Q: The target is an aminoglycoside phosphotransferase domain-containing protein from Actinomycetes.

Target sequence: MNDQLFGELLAVAASVLPGEDMDGATLARGGSHEVVLLPGRAAVRVARSPTAAAALPRRTELLRRLAGLGLPFTVPVPLSDVTEVAGRTAVALSCAAWLERTAGWEPPAA

Starting binder: SKLLRRELSNLFDYYIWRAEQIIFGNDSESDEEVKRKAKELGKSLLEATKRVVEEFRKNYGVSEEDLKMVKELFNEYNAER

Computed backbone of the complex, before any changes:
């Protein structure tokens, strides 16, 4: 794990969720984002590219609409606005159990 | 039983991983396509869950405690918070 990157992403997460305790935070990767996980509390997604940053507001709004579909799996809910901090675009989402469970998970070979 | 719980947990972990890939895996994909894939994944999850439980019932029987566990596990993985 890149400690400089993690420190930068923790600062972003702290800015997006002011007053939130960063203790116990871990870093995961999901899709086109770095994910700062605050287990049981939140996941802060930070875009890794300009394309991901440009899509983030649209995908955040999409999550609200997906929640209304009655899907049999939980989708994360936005806890913040999409925020630009220190040249990075990020949003805090509810900590859906599936993100904690799937960080680093891979399907079985068979 | 512990076997049924393990099989369903593995199934749910797979579907949850699939859901992340659908929602966040392709920034260029249209919102309508992502929504369509999410609905199809949800339908597929329900069908696969039924199939696992039915196969377990045929091979081992399913108690009322097993059915309660299936409901609780499904809610744990899939309820909104």
């Amino acid at each position: 794990m890149n400690d400089q990157l993690f420190g930068e992403l923790l600062a972003v997460a702290a800015s997006v969720l002011p007053g939130e305790d960063m203790d116990g935070a871990t870093l995961a990767r999901g899709g086109s984002h770095e994910v700062v996980l605050l287990p049981g509390r939140a996941a802060v997604r930070v875009a890794r590219s300009p394309t991901a940053a440009a899509a983030l507001p649209r995908r955040t709004e999409l999550l609200r609409r997906l929640a209304g579909l009655g899907l049999p799996f939980t989708v994360p809910v936005p806890l913040s606005d999409v925020t630009e901090v220190a040249g990075r675009t990020a949003v805090a989402l509810s900590c859906a159990a599936w993100l904690e469970r799937t960080a680093g998970w891979e399907p079985p070979a068979a | 039983s512990k076997l049924l719980r393990r099989e369903l947990s593995n199934l749910f972990d797979y579907y949850i991983w699939r859901a992340e890939q659908i929602i966040f895996g392709n920034d260029s994909e249209s919102d309508e396509e992502v929504k369509r894939k999410a609905k199809e994944l949800g339908k597929s999850l329900l069908e696969a869950t039924k199939r696992v439980v039915e196969e377990f019932r045929k091979n081992y029987g399913v108690s009322e405690e097993d059915l309660k566990m299936v409901k609780e596990l499904f809610n744990e993985y899939n309820a909104e918070r």

All structures and shifts in binding here are predictions, not measurements.

What does Asp27Glu + Val34Ile do to the binder?

A: Asp27, in the loop after helix 1, hydrogen-bonds to target Ser32 and Arg58 and touches Ala52 and Ala55. Val34, in helix 2, meets target Leu62. The variant is predicted to bind more weakly, so the starting design remains the baseline. Its placement is uncertain, leaving no reliable contacts to explain the loss.

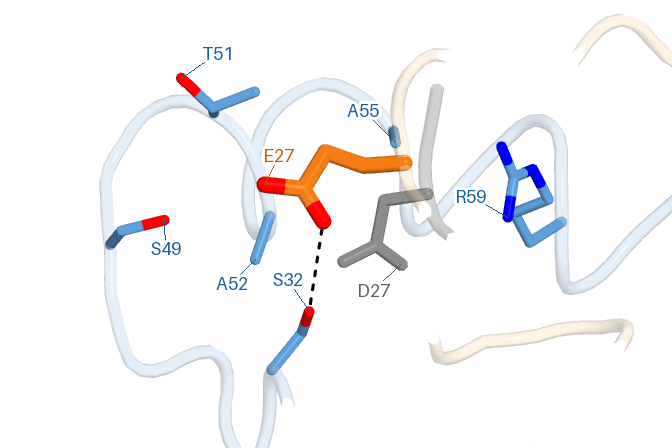
Asp27Glu, old side chain gray and new orange, with target Ser32, Ala52, Ala55 and Arg59 in blue. Dashes in these pictures mark polar contacts in a single prediction; the text counts only contacts that most of the models share.

Q: What about Glu20Ile + Phe24Asp, in helix 1?

A: Glu20 forms a salt bridge with target Arg45 and touches Trp98, while Phe24 nestles among target His33, Arg45, Leu63 and Trp98. The pair underperforms in silico. No dependable structure emerges, but removing a salt bridge and putting a charge in a partly hydrophobic site could both be costly.

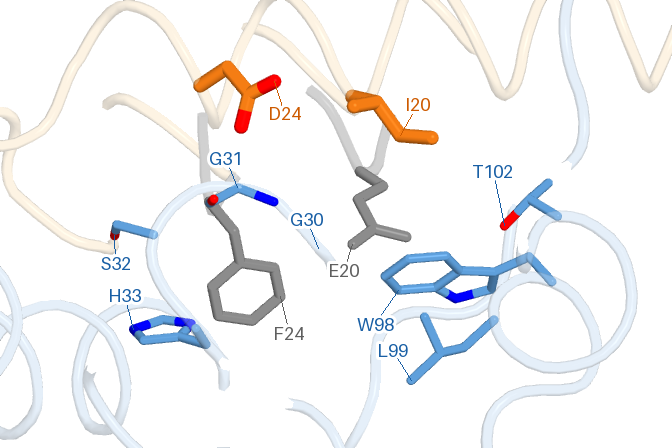
Glu20Ile + Phe24Asp overlaid on the earlier pose, near target His33, Trp98, Leu99 and Thr102.

Q: And Phe74Trp + Tyr77Gln, in helix 3?

A: Phe74 rests on target Pro72, and Tyr77 lies against target Arg101 and hydrogen-bonds to it. This design is inferior by the score. It cannot be placed reliably, so the cause stays open.

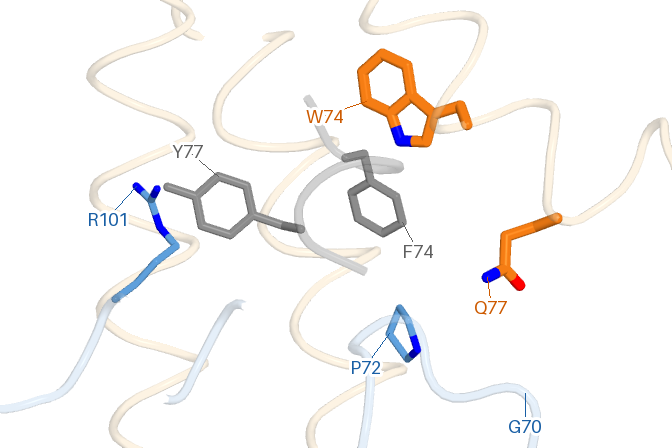
Phe74Trp + Tyr77Gln overlaid on the earlier pose, with target Gly70, Pro72 and Arg101.

Q: How does Lys35Ile + Tyr77Lys fare?

A: Lys35, in helix 2, lies against target Leu66 and Leu69, and Tyr77 holds target Arg101. The variant is predicted to bind more tightly and becomes the baseline. The binder shifts: Ile35 meets target Leu62 and Leu66, Lys77 only grazes target Thr74, and binder Asn78 and Ala79 lose contacts. Isoleucine plausibly suits the leucine patch better than a charged lysine, though neither change is tested alone.

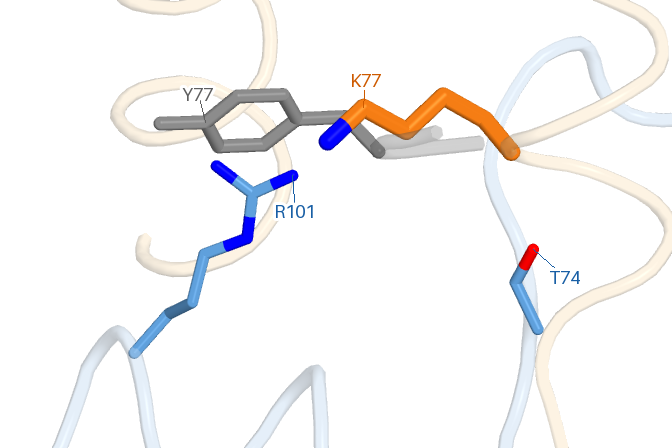
Tyr77Lys beside target Thr74 and Arg101.

Q: What comes of Lys39Glu + Glu80Lys?

A: Lys39, in helix 2, now just brushes target Leu69 and Leu71, and Glu80, in the tail, leans on target Thr74. Predicted binding is about the same, and the baseline stays. Glu39 keeps the faint contacts and Lys80 skims target Gly70, suggesting neither charge matters much in this arrangement.

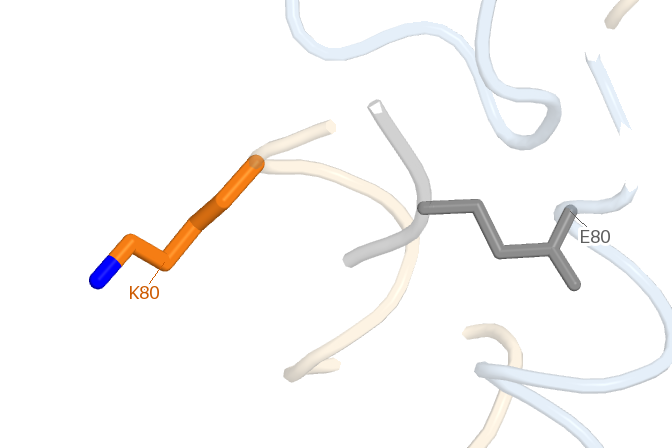
Glu80Lys, with the old binder overlaid on the new pose.

Q: And Ser28Gln + Ala79Ser?

A: Loop residue Ser28 scarcely reaches target Arg59, and Ala79, in the tail, has no consistent partner. The variant ties in silico and is not kept. Although the binder moves, both new residues remain just as peripheral, which probably explains the tie.

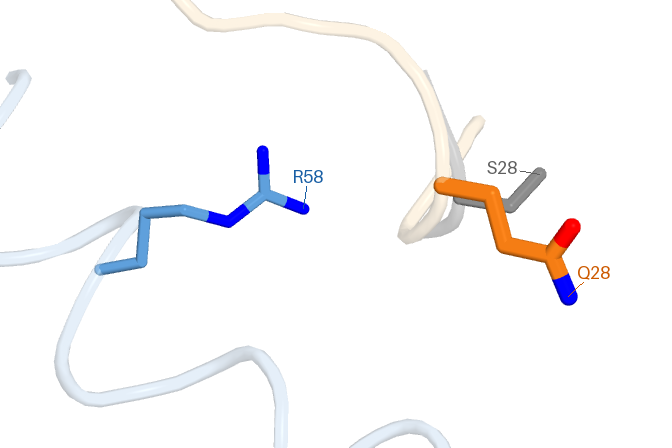
Ser28Gln near target Arg58.

Q: What happens with Phe24Trp + Glu29Leu?

A: Phe24 sits among target His33, Arg45, Leu63 and Leu93, and the loop's Glu29 bonds through its backbone to target Arg59. By the score the designs are about level, so the baseline stands. With the binder repositioned, Trp24 also reaches target Leu56 and Arg59, and Leu29 keeps the backbone bond. The site seems to accept a larger ring without obvious benefit.

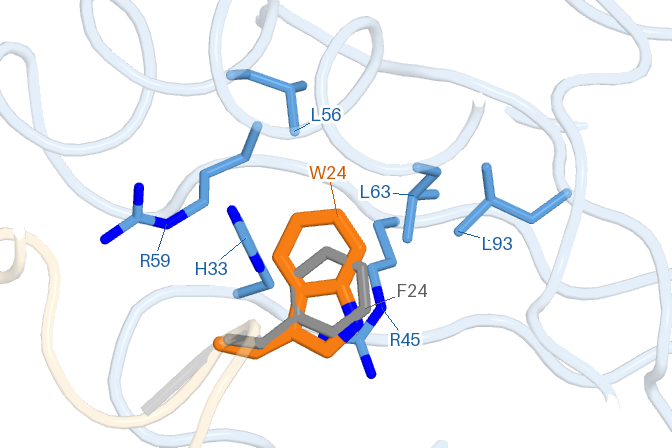
Phe24Trp among target His33, Arg45, Leu56, Arg59, Leu63 and Leu93.

Q: What about Phe24Ile + Asp27Ala?

A: Phe24 occupies that same site, while Asp27 bonds to target Ser32 and Arg58 and touches Ala55. The pair is predicted to bind more weakly. The binder shifts, Ile24 makes only glancing contacts, and Ala27 retains just the backbone bond to target Arg58. Binder Ile23 also loses its bond to target Arg59. Either smaller side chain may leave its site underfilled.

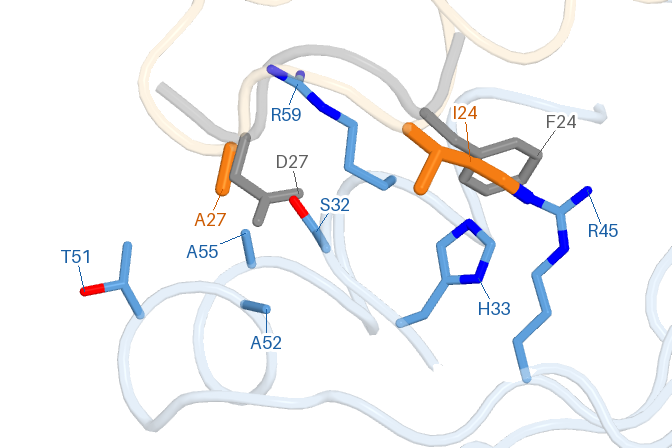
Phe24Ile + Asp27Ala with target Ser32, His33, Arg45, Ala55 and Arg59.

Q: How does the trial of Asn26Asp + Gly42Trp go?

A: Asn26, in the loop, makes a backbone hydrogen bond to target Arg59. Gly42, in helix 2, lightly touches target Pro72 and Phe73. The variant underperforms by a wide margin in silico. Its docking is unresolved, so it is only a guess that tryptophan crowds a space glycine leaves free.

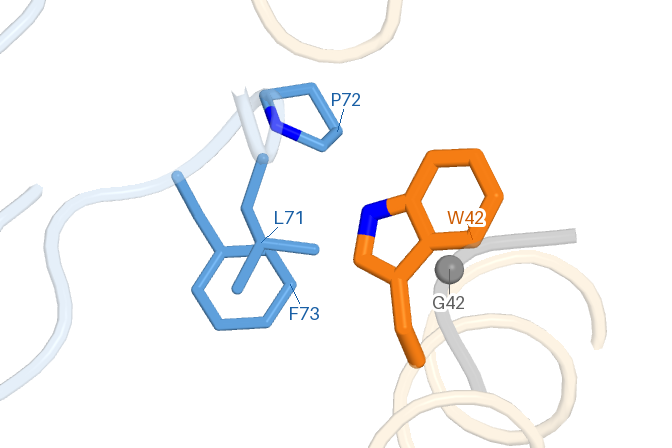
Gly42Trp beside target Leu71, Pro72 and Phe73.

Q: And Glu29Gln + Ala79Thr?

A: Glu29 has its backbone bond to target Arg59, and Ala79 has no lasting contact. Predicted binding hardly moves, and neither change is kept. Gln29 preserves the bond and Thr79 finds no partner. As with leucine earlier, position 29 appears to work through its main chain.

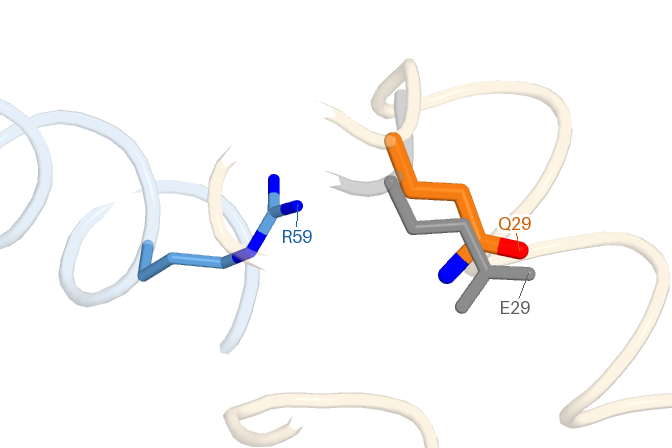
Glu29Gln next to target Arg59.

Q: What does Asn78Phe + Ala79Gly do?

A: Asn78, ending helix 3, only grazes target Leu71, and Ala79 is still unengaged. This design is far superior by the score and becomes the baseline. Phe78 lies against target Phe73 and hydrogen-bonds through its backbone to Thr74, while Gly79 pairs with the backbone of target Ala97. The binder resettles, its helix 1 gaining contacts with target Trp98, Arg101 and Trp105 as some bonds to Arg59 disappear. Aromatic packing and glycine's flexibility may together seat the tail, but their shares cannot be separated.

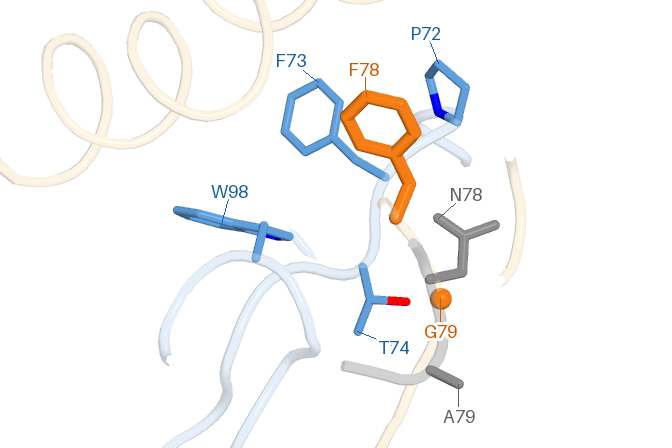
Asn78Phe + Ala79Gly with target Pro72, Phe73, Thr74 and Trp98, the old binder overlaid on the new pose.

Q: What about Ala19Ile + Lys39Arg?

A: Ala19, in helix 1, touches target Trp98, and Lys39 rests on target Leu69. The pair roughly matches the baseline in silico and is set aside. Ile19 adds target Phe73 and Arg39 keeps target Leu69, but binder Phe24 and Asp27 lose some contacts, perhaps cancelling any gain.

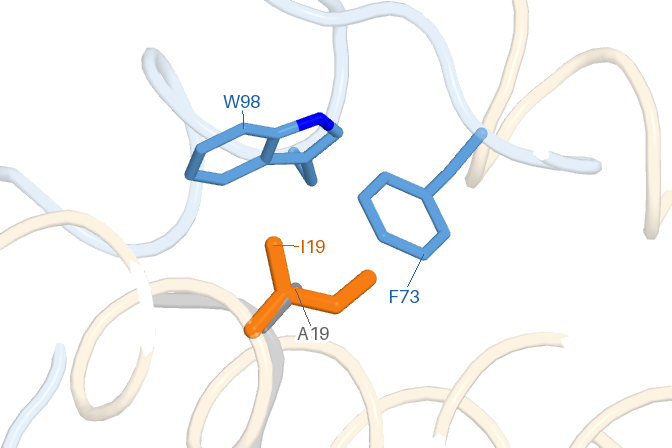
Ala19Ile with target Phe73 and Trp98.

Q: And Glu80Tyr + Arg81Asn, in the tail?

A: Glu80 touches target Thr74 and bonds to it through the backbone. Arg81 lies along target Cys95 and Ala97 and forms a salt bridge with Glu100. The score barely separates the designs, so the baseline holds. Tyr80 still touches target Thr74, and Asn81 retains only target Ala97. The terminal salt bridge therefore looks dispensable.

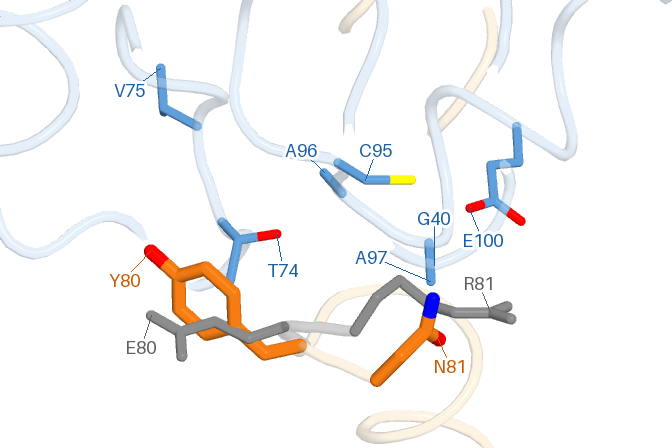
Glu80Tyr + Arg81Asn near target Thr74, Cys95, Ala97 and Glu100.

Q: How does Ala19Ile + Glu20Asn fare?

A: Both old residues touch target Trp98, and Glu20 also meets target Thr102. The variant outperforms in silico and is the new baseline. Ile19 again spans target Phe73 and Trp98, while Asn20 keeps the old contacts and adds a hydrogen bond to target Thr102. Since Ala19Ile brings no gain alongside Lys39Arg, Asn20 is the likelier contributor, though it may need Ile19.

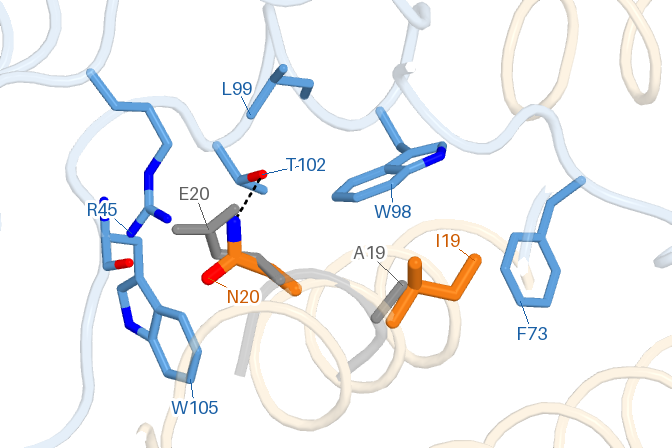
Ala19Ile + Glu20Asn with target Arg45, Phe73, Trp98 and Thr102.

Q: What comes of Ile16Gln + Leu45Ile?

A: Ile16, in helix 1, contacts target Trp98 and Arg101, and Leu45, in helix 2, just skims target Pro72. The design is predicted to bind more tightly, and both changes carry forward. Gln16 keeps the same partners, while Ile45 settles against target Phe73. That added hydrophobic contact may help, as may a polar residue beside the arginine.

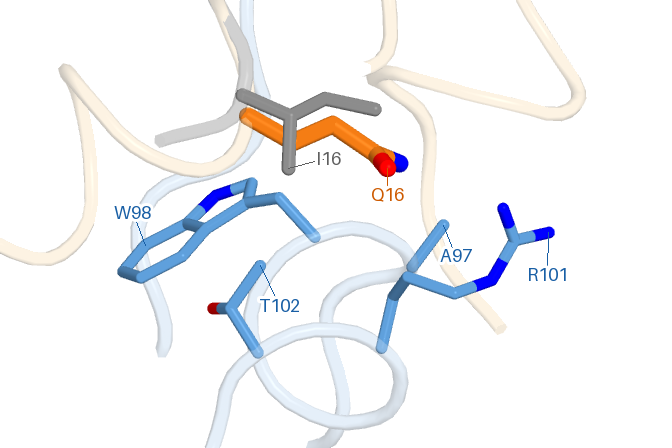
Ile16Gln near target Ala97, Trp98, Arg101 and Thr102.

Q: And Gln16Arg + Phe24Pro?

A: Gln16 touches target Trp98 and Arg101, and Phe24 is now surrounded by target Arg45, Leu63, Leu93, Trp98 and Leu99. The result is far inferior by the score. Arg16 leaves target Arg101 and bonds to the backbone of Ala97. Pro24 touches target Trp98 and bonds to Arg45 but loses all three leucines. Lost ring packing, a helix strained by proline and repulsion between arginines are all possible causes.

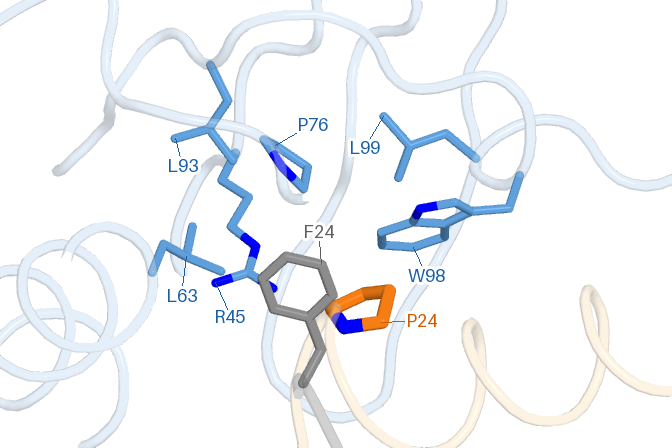
Phe24Pro among target Arg45, Leu63, Leu93, Trp98 and Leu99.

Q: What happens with Gln16Glu + Phe78Asn?

A: Gln16 has those same partners, and Phe78 holds target Phe73 and Thr74. This variant is predicted to bind much more weakly. Asn78 makes no stable contact, and the binder moves, with Glu16 bonding to the backbone of target Ala96 and binder Asp13 losing its salt bridge to target Arg101. Removing the aromatic anchor may unseat the binder, although the new charge could contribute.

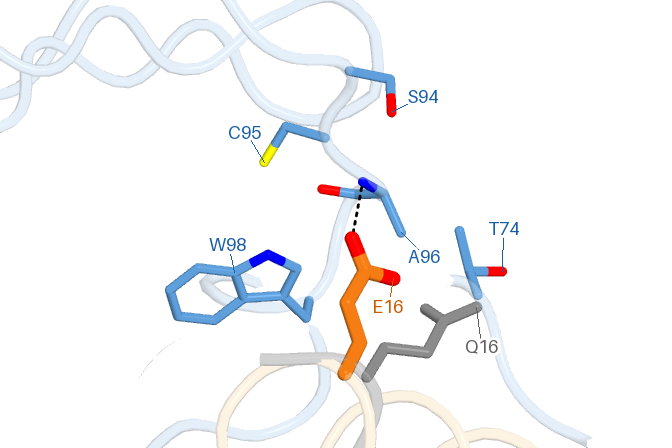
Gln16Glu with target Thr74, Ala96 and Trp98, the old binder overlaid on the new pose.

Q: What about Trp17Ile + Ser28Glu?

A: Trp17, in helix 1, rests on target Pro107 and Pro108, and Ser28 brushes target Arg58 and Arg59. In silico it is about even, leaving the baseline in place. Ile17 meets target Trp105 instead, possibly a fair exchange, and Glu28 hardly engages the arginines despite its opposite charge.

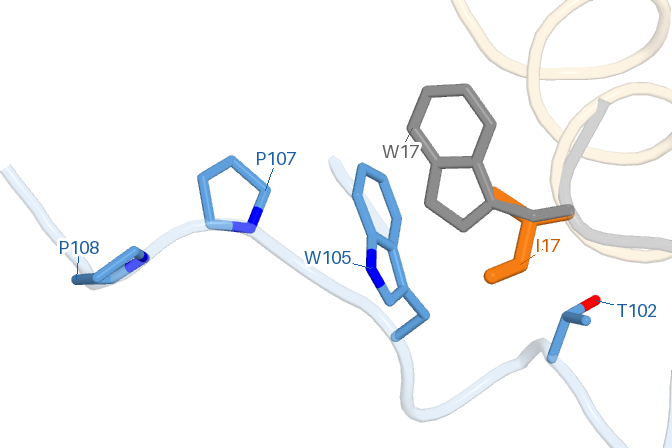
Trp17Ile near target Thr102, Trp105, Pro107 and Pro108.

Q: And Asp31Asn + Phe78Asp?

A: Asp31, in helix 2, forms salt bridges with target Arg58 and Arg65 and touches Leu62. Phe78 sits on target Phe73 and bonds to Thr74. The pair underperforms heavily in silico. Asn31 hydrogen-bonds to target Arg58 but forms neither salt bridge, and Asp78 merely grazes target Gly70. Losing the charge pairing, the aromatic packing or both probably accounts for the drop.

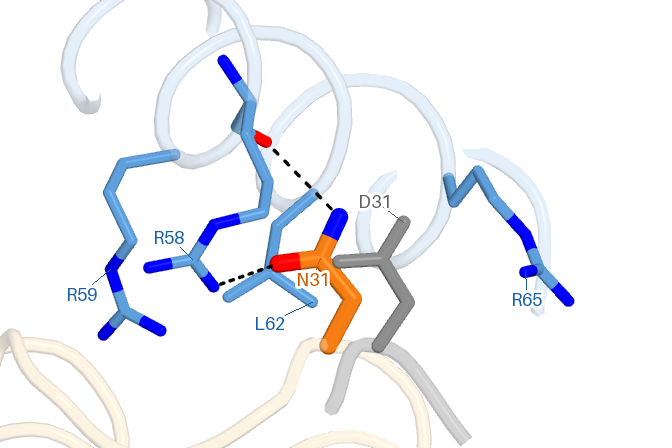
Asp31Asn with target Arg58, Arg59, Leu62 and Arg65.

Q: Which design is best overall?

A: The one carrying Ile16Gln + Ala19Ile + Glu20Asn + Lys35Ile + Leu45Ile + Tyr77Lys + Asn78Phe + Ala79Gly. It is predicted to bind far more tightly than the start, with a confidently modelled interface.

Its sequence: SKLLRRELSNLFDYYQWRINQIIFGNDSESDEEVIRKAKELGKSILEATKRVVEEFRKNYGVSEEDLKMVKELFNEKFGER

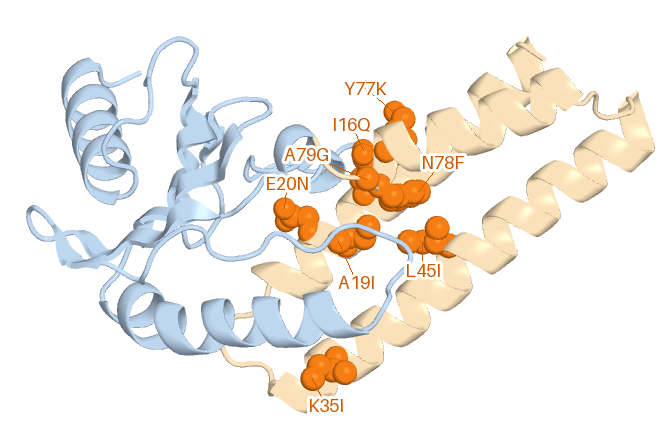
The whole final complex, target pale blue and binder pale orange, with side chains that differ from the start as orange spheres.

Q: What does this target want from a binder?

A: The predictions favor hydrophobic packing with polar contacts around it, though paired changes make each residue's role an inference. Binder position 24 suits an aromatic ring against target Arg45, Leu63 and Leu93. Phenylalanine at 78, followed by glycine, covers target Phe73 and brings the backbone to target Thr74 and Ala97. Isoleucines at binder 19 and 45 also meet that Phe73, and another at 35 suits target Leu62 and Leu66.

On the polar side, the favored binder has neutral amides at 16 and 20, near target Arg101 and Thr102, and keeps aspartates at 27 and 31 facing target Arg58, Arg59 and Arg65. Binder positions 17, 28, 29, 39, 80 and 81 appear to tolerate the substitutions tried.

The predictions argue against nonaromatic residues at 24, small polar ones at 78 and, less certainly, bulk at 42, charge at 16 or replacing the aspartates at 27 and 31.